# Mutating a minibinder against elongation factor P

The target is elongation factor P from Buchnera aphidicola.

Target sequence: MITKNSNNLKKGTKILINSEPYIIESSEFVKPGKGQAFIRMKLKNLISEKLLDKTCKSTDTFHIAEVITTSALYLYKDVDNYFFMEKKSFEQFSLKKNVLKKHQKWLIEQNEYLVNIWNNKIISIVPNNFIISKIIKINNNIKGNSVTSSTNLAILSTGAVIKIPLFIKIGELIKVDTRSGEYVCRVKSI

Starting minibinder: QKALKKEIERLKRQLKAEWKRFKRLMSSGGHDSEEIREEFERELIKLAKKLKKVRKELRKEEKKKQ

The two are predicted to dock like this:
């Protein structure tokens, strides 16, 4: 089991807190004029995605979370499960909708995704920062909504609902930022 | 058992070949990209399901040996 001092913990390092894996989002060294120096960390639970603020002594130590990241191909889904194939081994696995949480709407068949494995369990999937997806339906504002709106609501082939500019039509391919859920641009073809 | 292991390796080779072919064709930027993608999807899922089934049968046979 590997341990590190809080001084040596950087953004991106994965550590155990209360026996659960967290990733460090930020780490700030603070040296007050009076008292002992300390570290302020912002962390994200890799399983629940909940945020945690933690303050610790610069001399405190933490166990490194042994998280393995591997590439998997999204194959297909059924009612409750999303099916993947690990790229190197061709071993297949499934994840339930509730494990995927908000990320399920960004999954595109035959695309590769990074998956995080901890204690021989898949604990999370990393969506691509951007996706390219086809618009299958546009819901225009019909009643009472502002006609000054510069956007329509669109349903993507993945099931995601996003705001798009008024000039975008059904059947077009668009690029979307999965972090913000926002339209980026039109795409000719891929 | 030996036949099942051989079939698994055959299916893995087919999956690798399909993936490589798909990547090559998609990188060429041909005008028939949608047809290539649909054909690849059908073959990939077919092979993946077959591989899963054969692996399941192998594990079942290995348990009977014990």
């Amino acid at each position: 089991m590997i341990t590190k001092n809080s001084n040596n913990l950087k953004k991106g390092t994965k550590i155990l807190i209360n026996s659960e894996p967290y990733i460090i989002e930020s780490s700030e060294f603070v040296k007050p004029g009076k008292g002992q120096a300390f570290i302020r960390m912002k962390l994200k639970n890799l399983i629940s995605e909940k945020l945690l603020d933690k303050t610790c002594k610069s001399t405190d130590t933490f166990h490194i979370a042994e998280v393995i990241t591997t590439s998997a191909l999204y194959l297909y889904k059924d009612v409750d499960n999303y099916f993947f194939m690990e790229k190197k081994s061709f071993e297949q696995f499934s994840l339930k909708k509730n494990v995927l949480k908000k990320h399920q709407k960004w999954l595109i068949e035959q695309n590769e995704y990074l998956v995080n494995i901890w204690n021989n369990k898949i604990i999370s999937i990393v969506p691509n920062n951007f996706i390219i997806s086809k618009i299958i339906k546009i819901n225009n504002n019909i009643k009472g909504n502002s006609v000054t709106s510069s956007t329509n609501l669109a349903i993507l082939s993945t099931g995601a609902v996003i705001k798009i500019p008024l000039f975008i039509k059904i059947g077009e391919l668009i690029k979307v930022d999965t972090r913000s859920g926002e339209y980026v641009c039109r795409v000719k073809s891929i | 058992q030996k036949a099942l292991k051989k079939e698994i390796e055959r299916l893995k080779r087919q999956l690798k070949a399909e993936w490589k072919r798909f990547k090559r064709l998609m990188s060429s930027g041909g005008h028939d990209s949608e047809e290539i993608r649909e054909e690849f999807e059908r073959e990939l899922i077919k092979l993946a399901k077959k591989l899963k089934k054969v692996r399941k049968e192998l594990r079942k046979e290995e348990k009977k040996k014990q």

Every structure and effect described here comes from computational prediction rather than measurement.

## The helix 2 contact with the target's E91

The mutant E34→F + R55→S is predicted to lower affinity relative to the starting design, our first reference. On the binder's helix 2, R55 forms a salt bridge with the target's E91 and hydrogen bonds to the target backbone at S89 and F90, while E34 only grazes target K134. The mutant cannot be placed reliably, so its contacts are unknown, but serine is probably too short to replace arginine here.

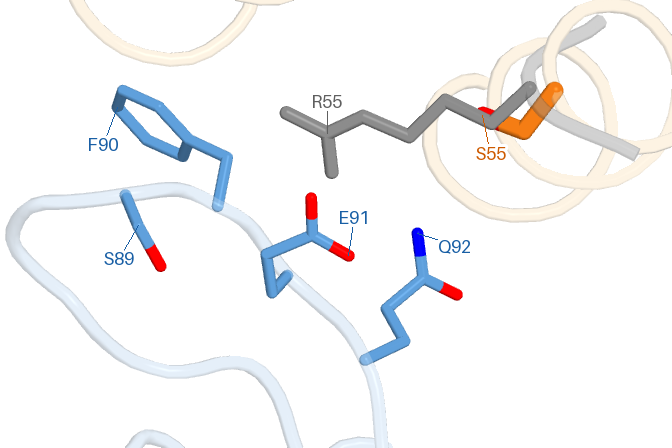
R55→S laid onto the reference pose, with the old side chain in gray, the new one in orange, and target S89, F90, E91 and Q92 in blue. These views use one predicted model apiece and draw its polar contacts as dashes; the discussion ignores those that don't recur across predictions.

## The hydrophobic face of the target's strands

Modelled with the target, K16→I + K49→V appears to be a weaker binder. In the reference, K16 on helix 1 rests against target F90, and K49 on helix 2 against target Y76. Lysine's flexible carbon chain can lie along an aromatic ring, which short, branched replacements may do less well. With no dependable pose for the mutant, that remains a guess.

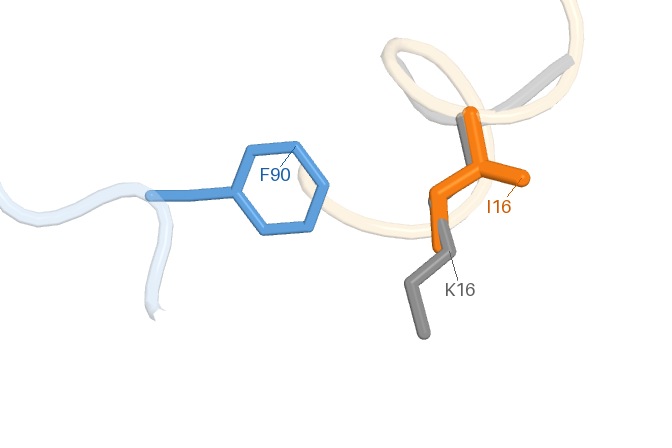
K16→I overlaid on the reference pose, beside target F90.

Binding-wise, W19→L + K23→R is predicted to be impaired. On helix 1, W19 lies against the target's L73, K87 and E112, while K23 just brushes E112. The mutant's position is uncertain. Leucine would plausibly cover less of this surface than tryptophan's broad ring, though the arginine could also contribute.

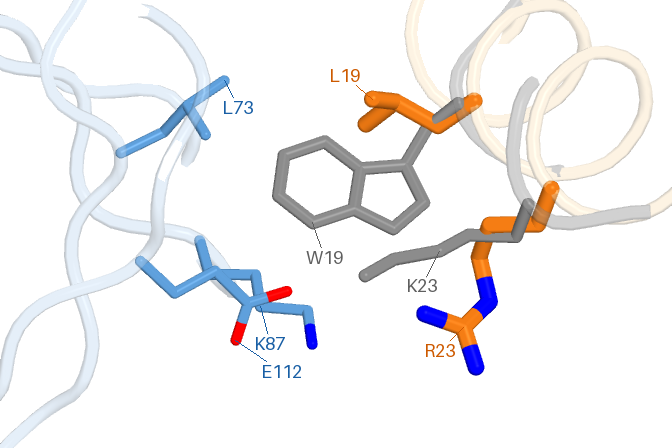
W19→L + K23→R laid onto the reference pose, with target L73, K87 and E112.

F40→L + L51→F brings a predicted loss of affinity. Both sit on helix 2, where F40 contacts target Q110 and L51 lightly touches target F90 and Q92. One side chain shrinks and the other grows, and no reliable complex emerges to show which matters.

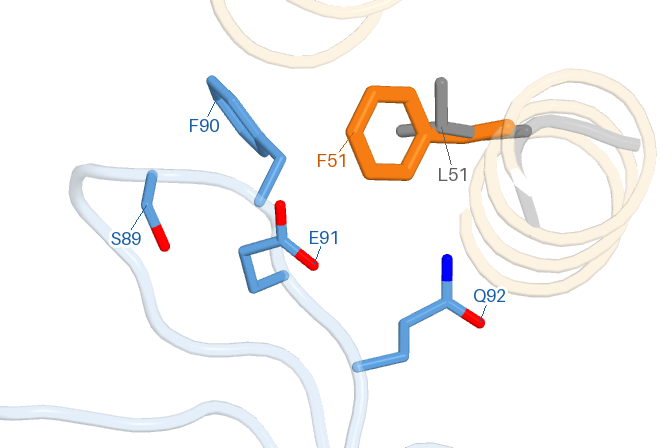
L51→F superimposed on the reference pose, near target S89, F90, E91 and Q92.

With M26→K + A48→M, the binder is expected to grip the target less well. M26 on helix 1 hardly reaches target I190, but A48 on helix 2 is close enough for its backbone to hydrogen bond with target Q92. Methionine may be too bulky for so close an approach, although the mutant's placement is too uncertain to confirm it.

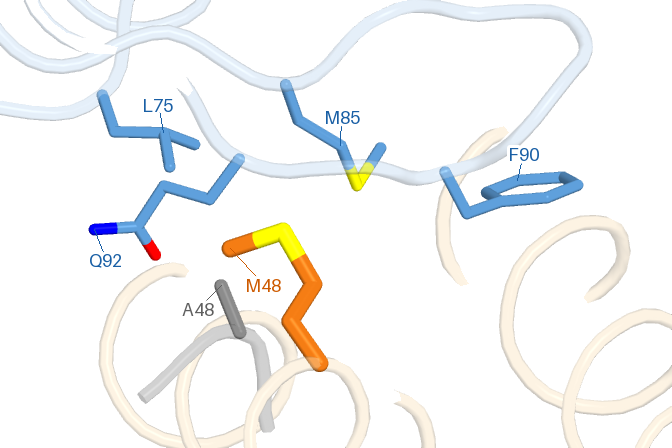
A48→M among target L75, M85, F90 and Q92.

The prediction marks K16→N + L44→A as affinity-lowering. In the reference, the binder's K16 meets target F90, and L44 on helix 2 nestles against target L73 and L75. There is no trustworthy pose for the mutant, but both mutations remove nonpolar surface, so poorer coverage of these hydrophobic residues is a reasonable inference.

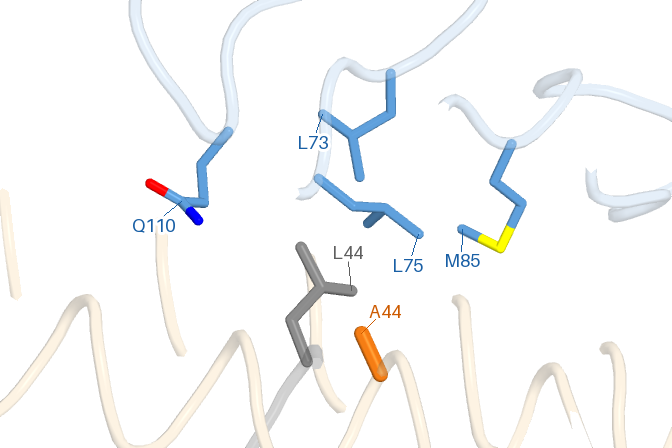
L44→A with target L73, L75, M85 and Q110.

In the modelled complex, K16→R + E41→F looks like a far stronger binder, and it becomes the reference. R16 lies against target F90 as the lysine did. On helix 2, E41 touched only target Q110, whereas F41 also reaches L73 and L75. Elsewhere, the binder's W19 adds contacts with target M85 and F90, while its F40 leaves target Q110, its L44 leaves target L75, and its K23 nears the like-charged target K87.

Putting an aromatic ring in place of a carboxylate beside two leucines is the likeliest source of the gain, though the two mutations are not tested separately.

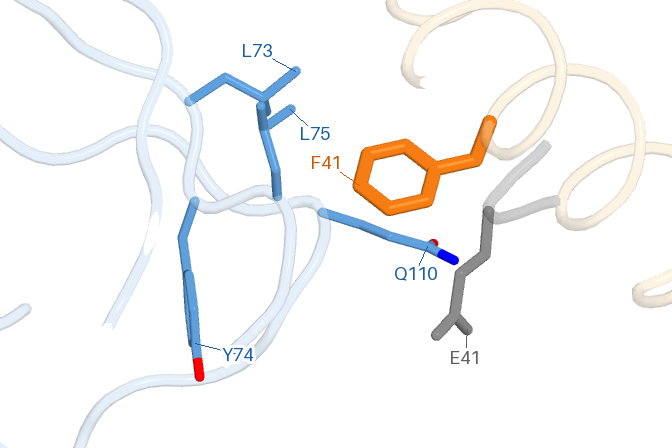
E41→F beside target L73, Y74, L75 and Q110.

## Around the target's Q110, K87 and C terminus

Predicted binding is essentially unchanged for R37→K + E38→D, so the reference stays. On helix 2, K37 makes a hydrogen bond to target Q110, which R37 only skimmed, and D38 keeps the bond that E38 made to the same residue. Both charges are conserved, and the added bond may do little more than replace one with water.

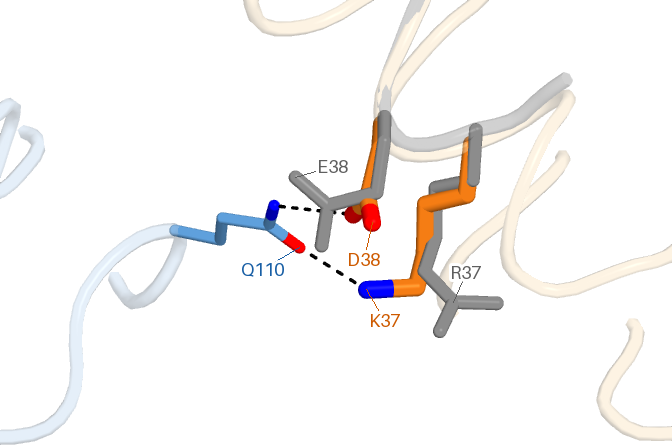
R37→K + E38→D next to target Q110.

F22→H + K23→E gives a predicted gain in affinity, and both helix 1 mutations are carried into the new reference. H22 lies against target Q110 as F22 did, and its polar ring adds a hydrogen bond to that residue's backbone. The binder's A48 also picks up contact with target M85.

Position 23 makes a trade. K23 paired with target E112 while sitting near the positive K87, and E23 pairs with target K87 while sitting near the negative E112. That makes the histidine's new bond an attractive explanation, but an unproven one.

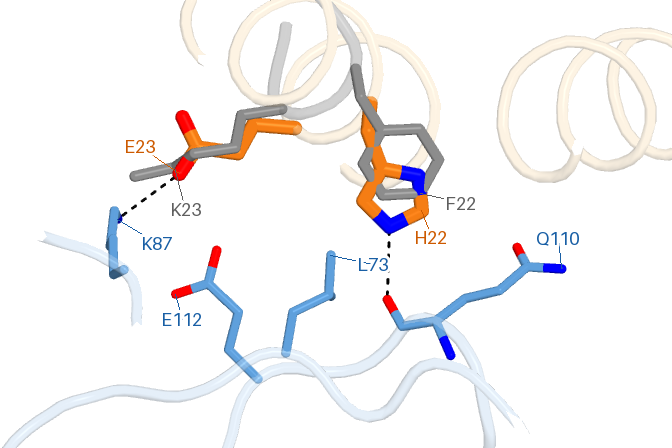
F22→H + K23→E with target L73, K87, Q110 and E112.

With F41→L + L51→P, the binder's predicted grip is far worse. In the reference, F41 spans target L73, L75 and Q110, while L51 only grazes target F90. The mutant has no reliable pose, and either mutation could be responsible: leucine offers less reach than phenylalanine, and proline is likely to disrupt the backbone hydrogen bonding of helix 2.

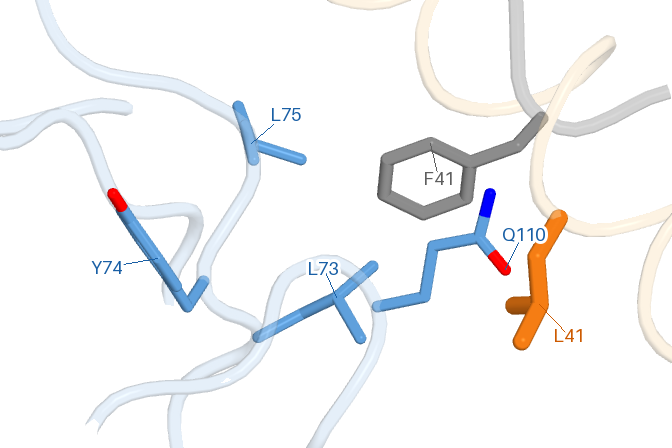
F41→L near target L73, Y74, L75 and Q110.

Q1→M + H31→R is computed to preserve affinity and is not adopted. Position 1, at the binder's N-terminal tip, makes no lasting target contact with either side chain. H31 on helix 2 shares a backbone-to-backbone hydrogen bond with the target's terminal I190, whereas R31 has no stable contact. That bond therefore seems dispensable.

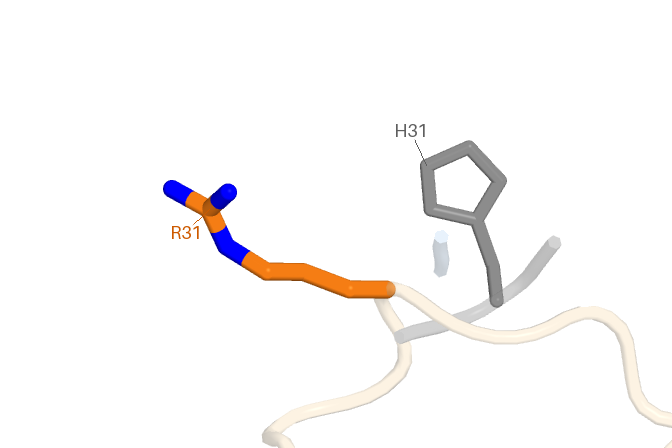
H31→R with the reference binder laid onto the mutant's pose, and no target residue near enough to draw.

Modelled with the target, E23→L + E38→N seems to bind about as well as the reference, which stays in place. The binder's L23 gives up the salt bridge with target K87, but also sheds the repulsion from target E112, which it now scarcely touches. Those effects may cancel. N38 keeps the hydrogen bond to target Q110, suggesting that a neutral polar group can serve there.

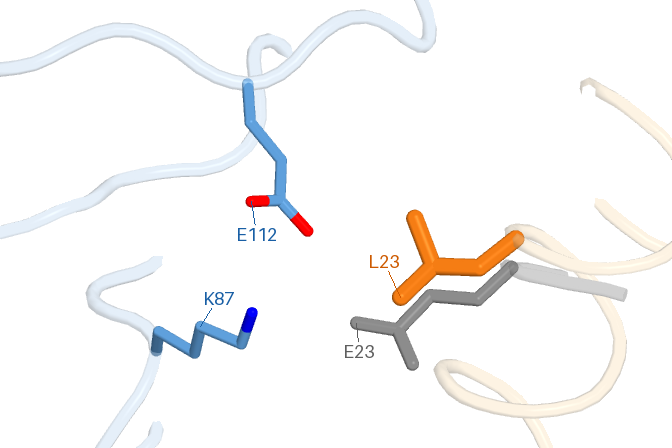
E23→L with target K87 and E112.

## The surface around the target's M85, F90 and Y76

In binding terms, L44→I + R55→N is predicted to be impaired. L44 sat against target L73, but I44 only brushes target L73, L75 and M85. N55 loses the arginine's salt bridge to target E91 and its hydrogen bonds to the backbone of S89 and F90. The binder's M26 and E38 also lose their contacts with target Q110. Both mutants that shorten R55 have fared worse, which suggests that its reach and charge matter, although each carries a second mutation.

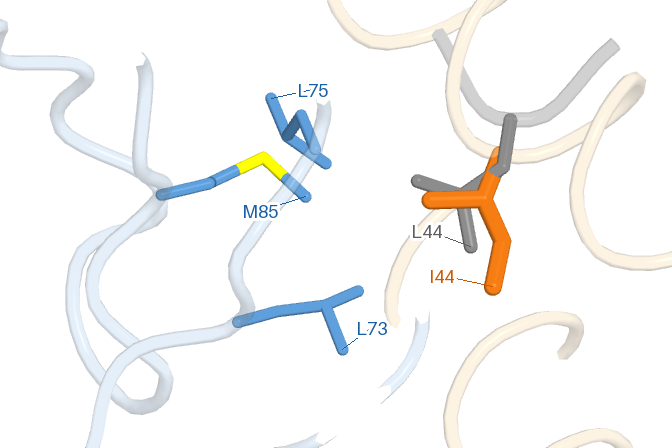
L44→I facing target L73, L75 and M85.

L15→Q + H31→Q leads to a large predicted loss of affinity. L15 on helix 1 fits against target M85 and F90, while Q15 barely reaches them or Q92. The whole pose shifts: the binder's K12 leaves target F90 for a salt bridge with E91, its L44 gains target L75 and M85, and its W19 loses contact with target E86 and the hydrogen bond to E112.

Q31 loses the bond to target I190, but so did R31 without evident cost. The likelier cause is the polar amide at position 15, facing a hydrophobic patch.

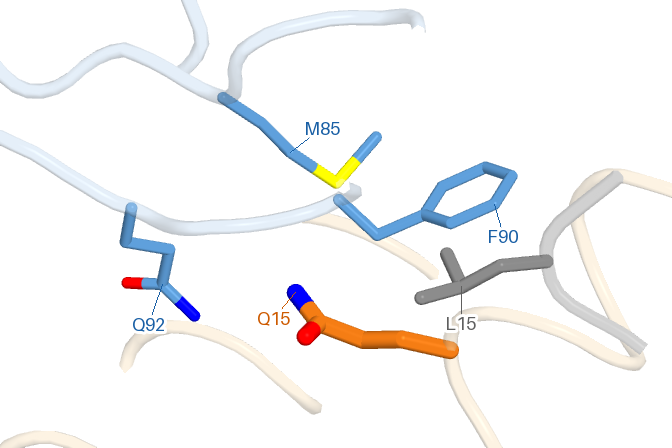
L15→Q beside target M85, F90 and Q92.

With I45→M + K49→I, the modelled grip is about the same, and the reference is retained. On helix 2, M45 covers target L75 and Y76 just as I45 did. I49 gives up target Y76 and only skims Q92, while the binder's M26 loses touch with target Q110. Position 45 apparently accepts either hydrophobic side chain, and the K49 contact looks optional.

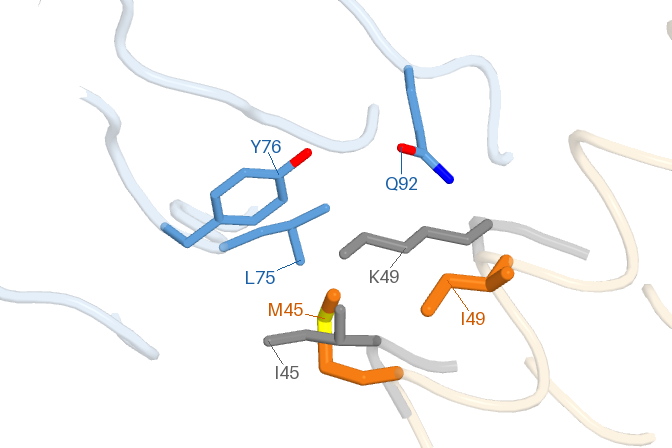
I45→M + K49→I with target L75, Y76 and Q92.

W19→Y + K49→L is predicted to be affinity-preserving and is not carried forward. Y19 keeps the tryptophan's contacts with target L73, M85, K87 and E112, including the hydrogen bond to E112, but misses E86 and F90. L49 only grazes target Y76 and Q92. The binder also loses the bond from E38 to target Q110 and the contact from A48 to target M85. An aromatic ring with a hydrogen bond donor seems sufficient at position 19, and the leucine tried earlier offers neither.

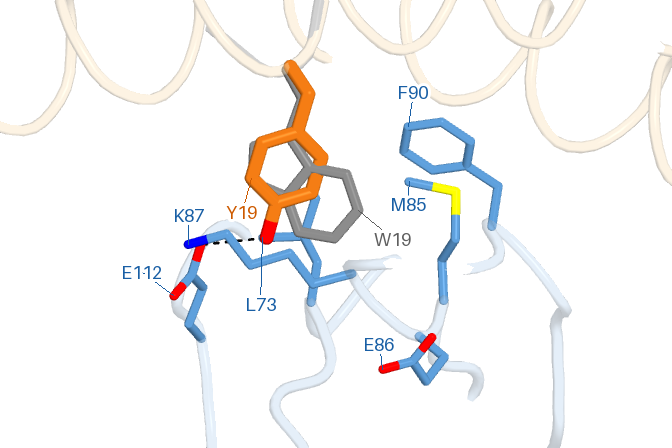
W19→Y among target L73, M85, E86, K87, F90 and E112.

## Contacts with the target's Q110, E91 and leucine pair

In the modelled complex, M26→F + R59→N appears to bind more weakly. The binder's M26 rests on target Q110, while the stiffer F26 makes only glancing contact with target Q110 and N111. Near the end of helix 2, N59 loses the arginine's salt bridge with target E91 and finds no steady replacement. Either loss could account for the result.

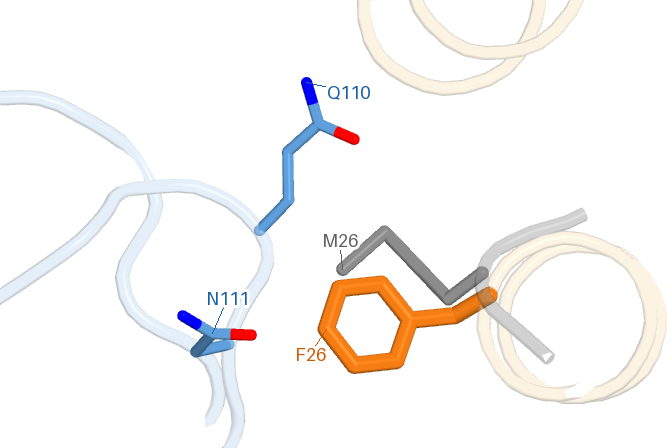
M26→F near target Q110 and N111.

Predicted binding is severely impaired for R16→M + F41→L. M16 still lies against target F90, but L41 touches target E109 and Q110 and no longer covers L73 and L75. The binder's L44 also loses target L73, its E38 loses the bond to target Q110, and its A48 trades packing against target M85 for Q92. Both mutants containing F41→L fall sharply despite different partner mutations, which points to the ring, though losing the charge of R16 may contribute here.

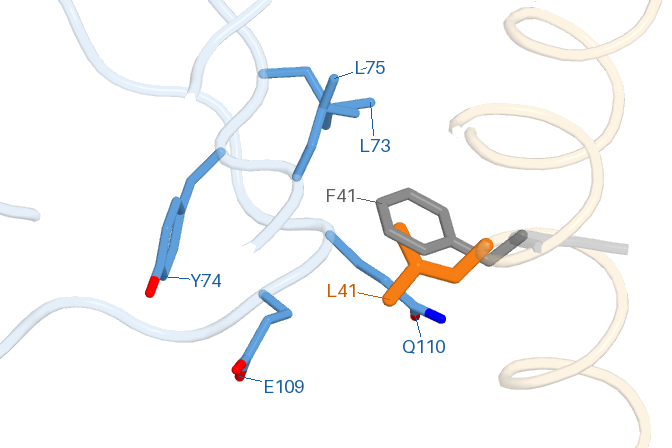
F41→L with target L73, Y74, L75, E109 and Q110.

## The interface as a whole

The best design carries K16→R + F22→H + K23→E + E41→F and is predicted to bind far better than the start.

Final sequence: QKALKKEIERLKRQLRAEWKRHERLMSSGGHDSEEIREEFFRELIKLAKKLKKVRKELRKEEKKKQ

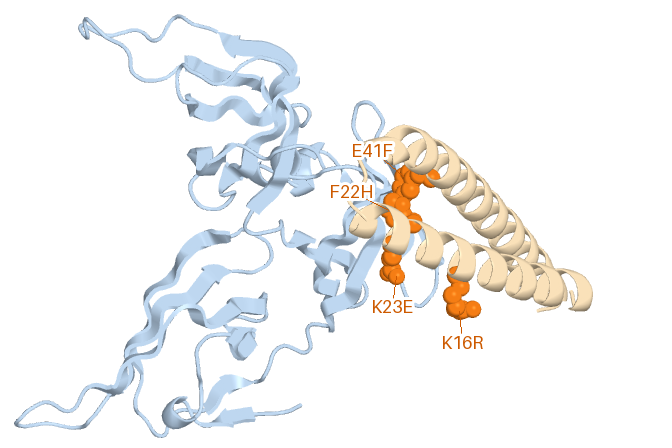
The final complex, with the target in pale blue, the binder in pale orange, and side chains that differ from the start as orange spheres.

The predictions favor a binder that covers the target's hydrophobic L73, L75, M85 and F90. The best-supported choice is phenylalanine at binder position 41, accompanied by leucines at 15 and 44, tryptophan or tyrosine at 19, and isoleucine or methionine at 45. A long side chain such as arginine at 16 and a small alanine at 48 complete this face.

Around it, they favor polar groups that reach specific partners: arginines at binder positions 55 and 59 for target E91, and histidine at 22 for the backbone of target Q110. Binder positions 1, 23, 31, 37, 38 and 49 each tolerate at least one alternative.

Because the mutations come in pairs, these individual preferences are inferences. With that caveat, the predictions argue against shrinking the binder's 41 or 44, making 15 polar, removing the aromatic ring at 19, enlarging 48, shortening the arginines that face target E91, or putting proline into helix 2.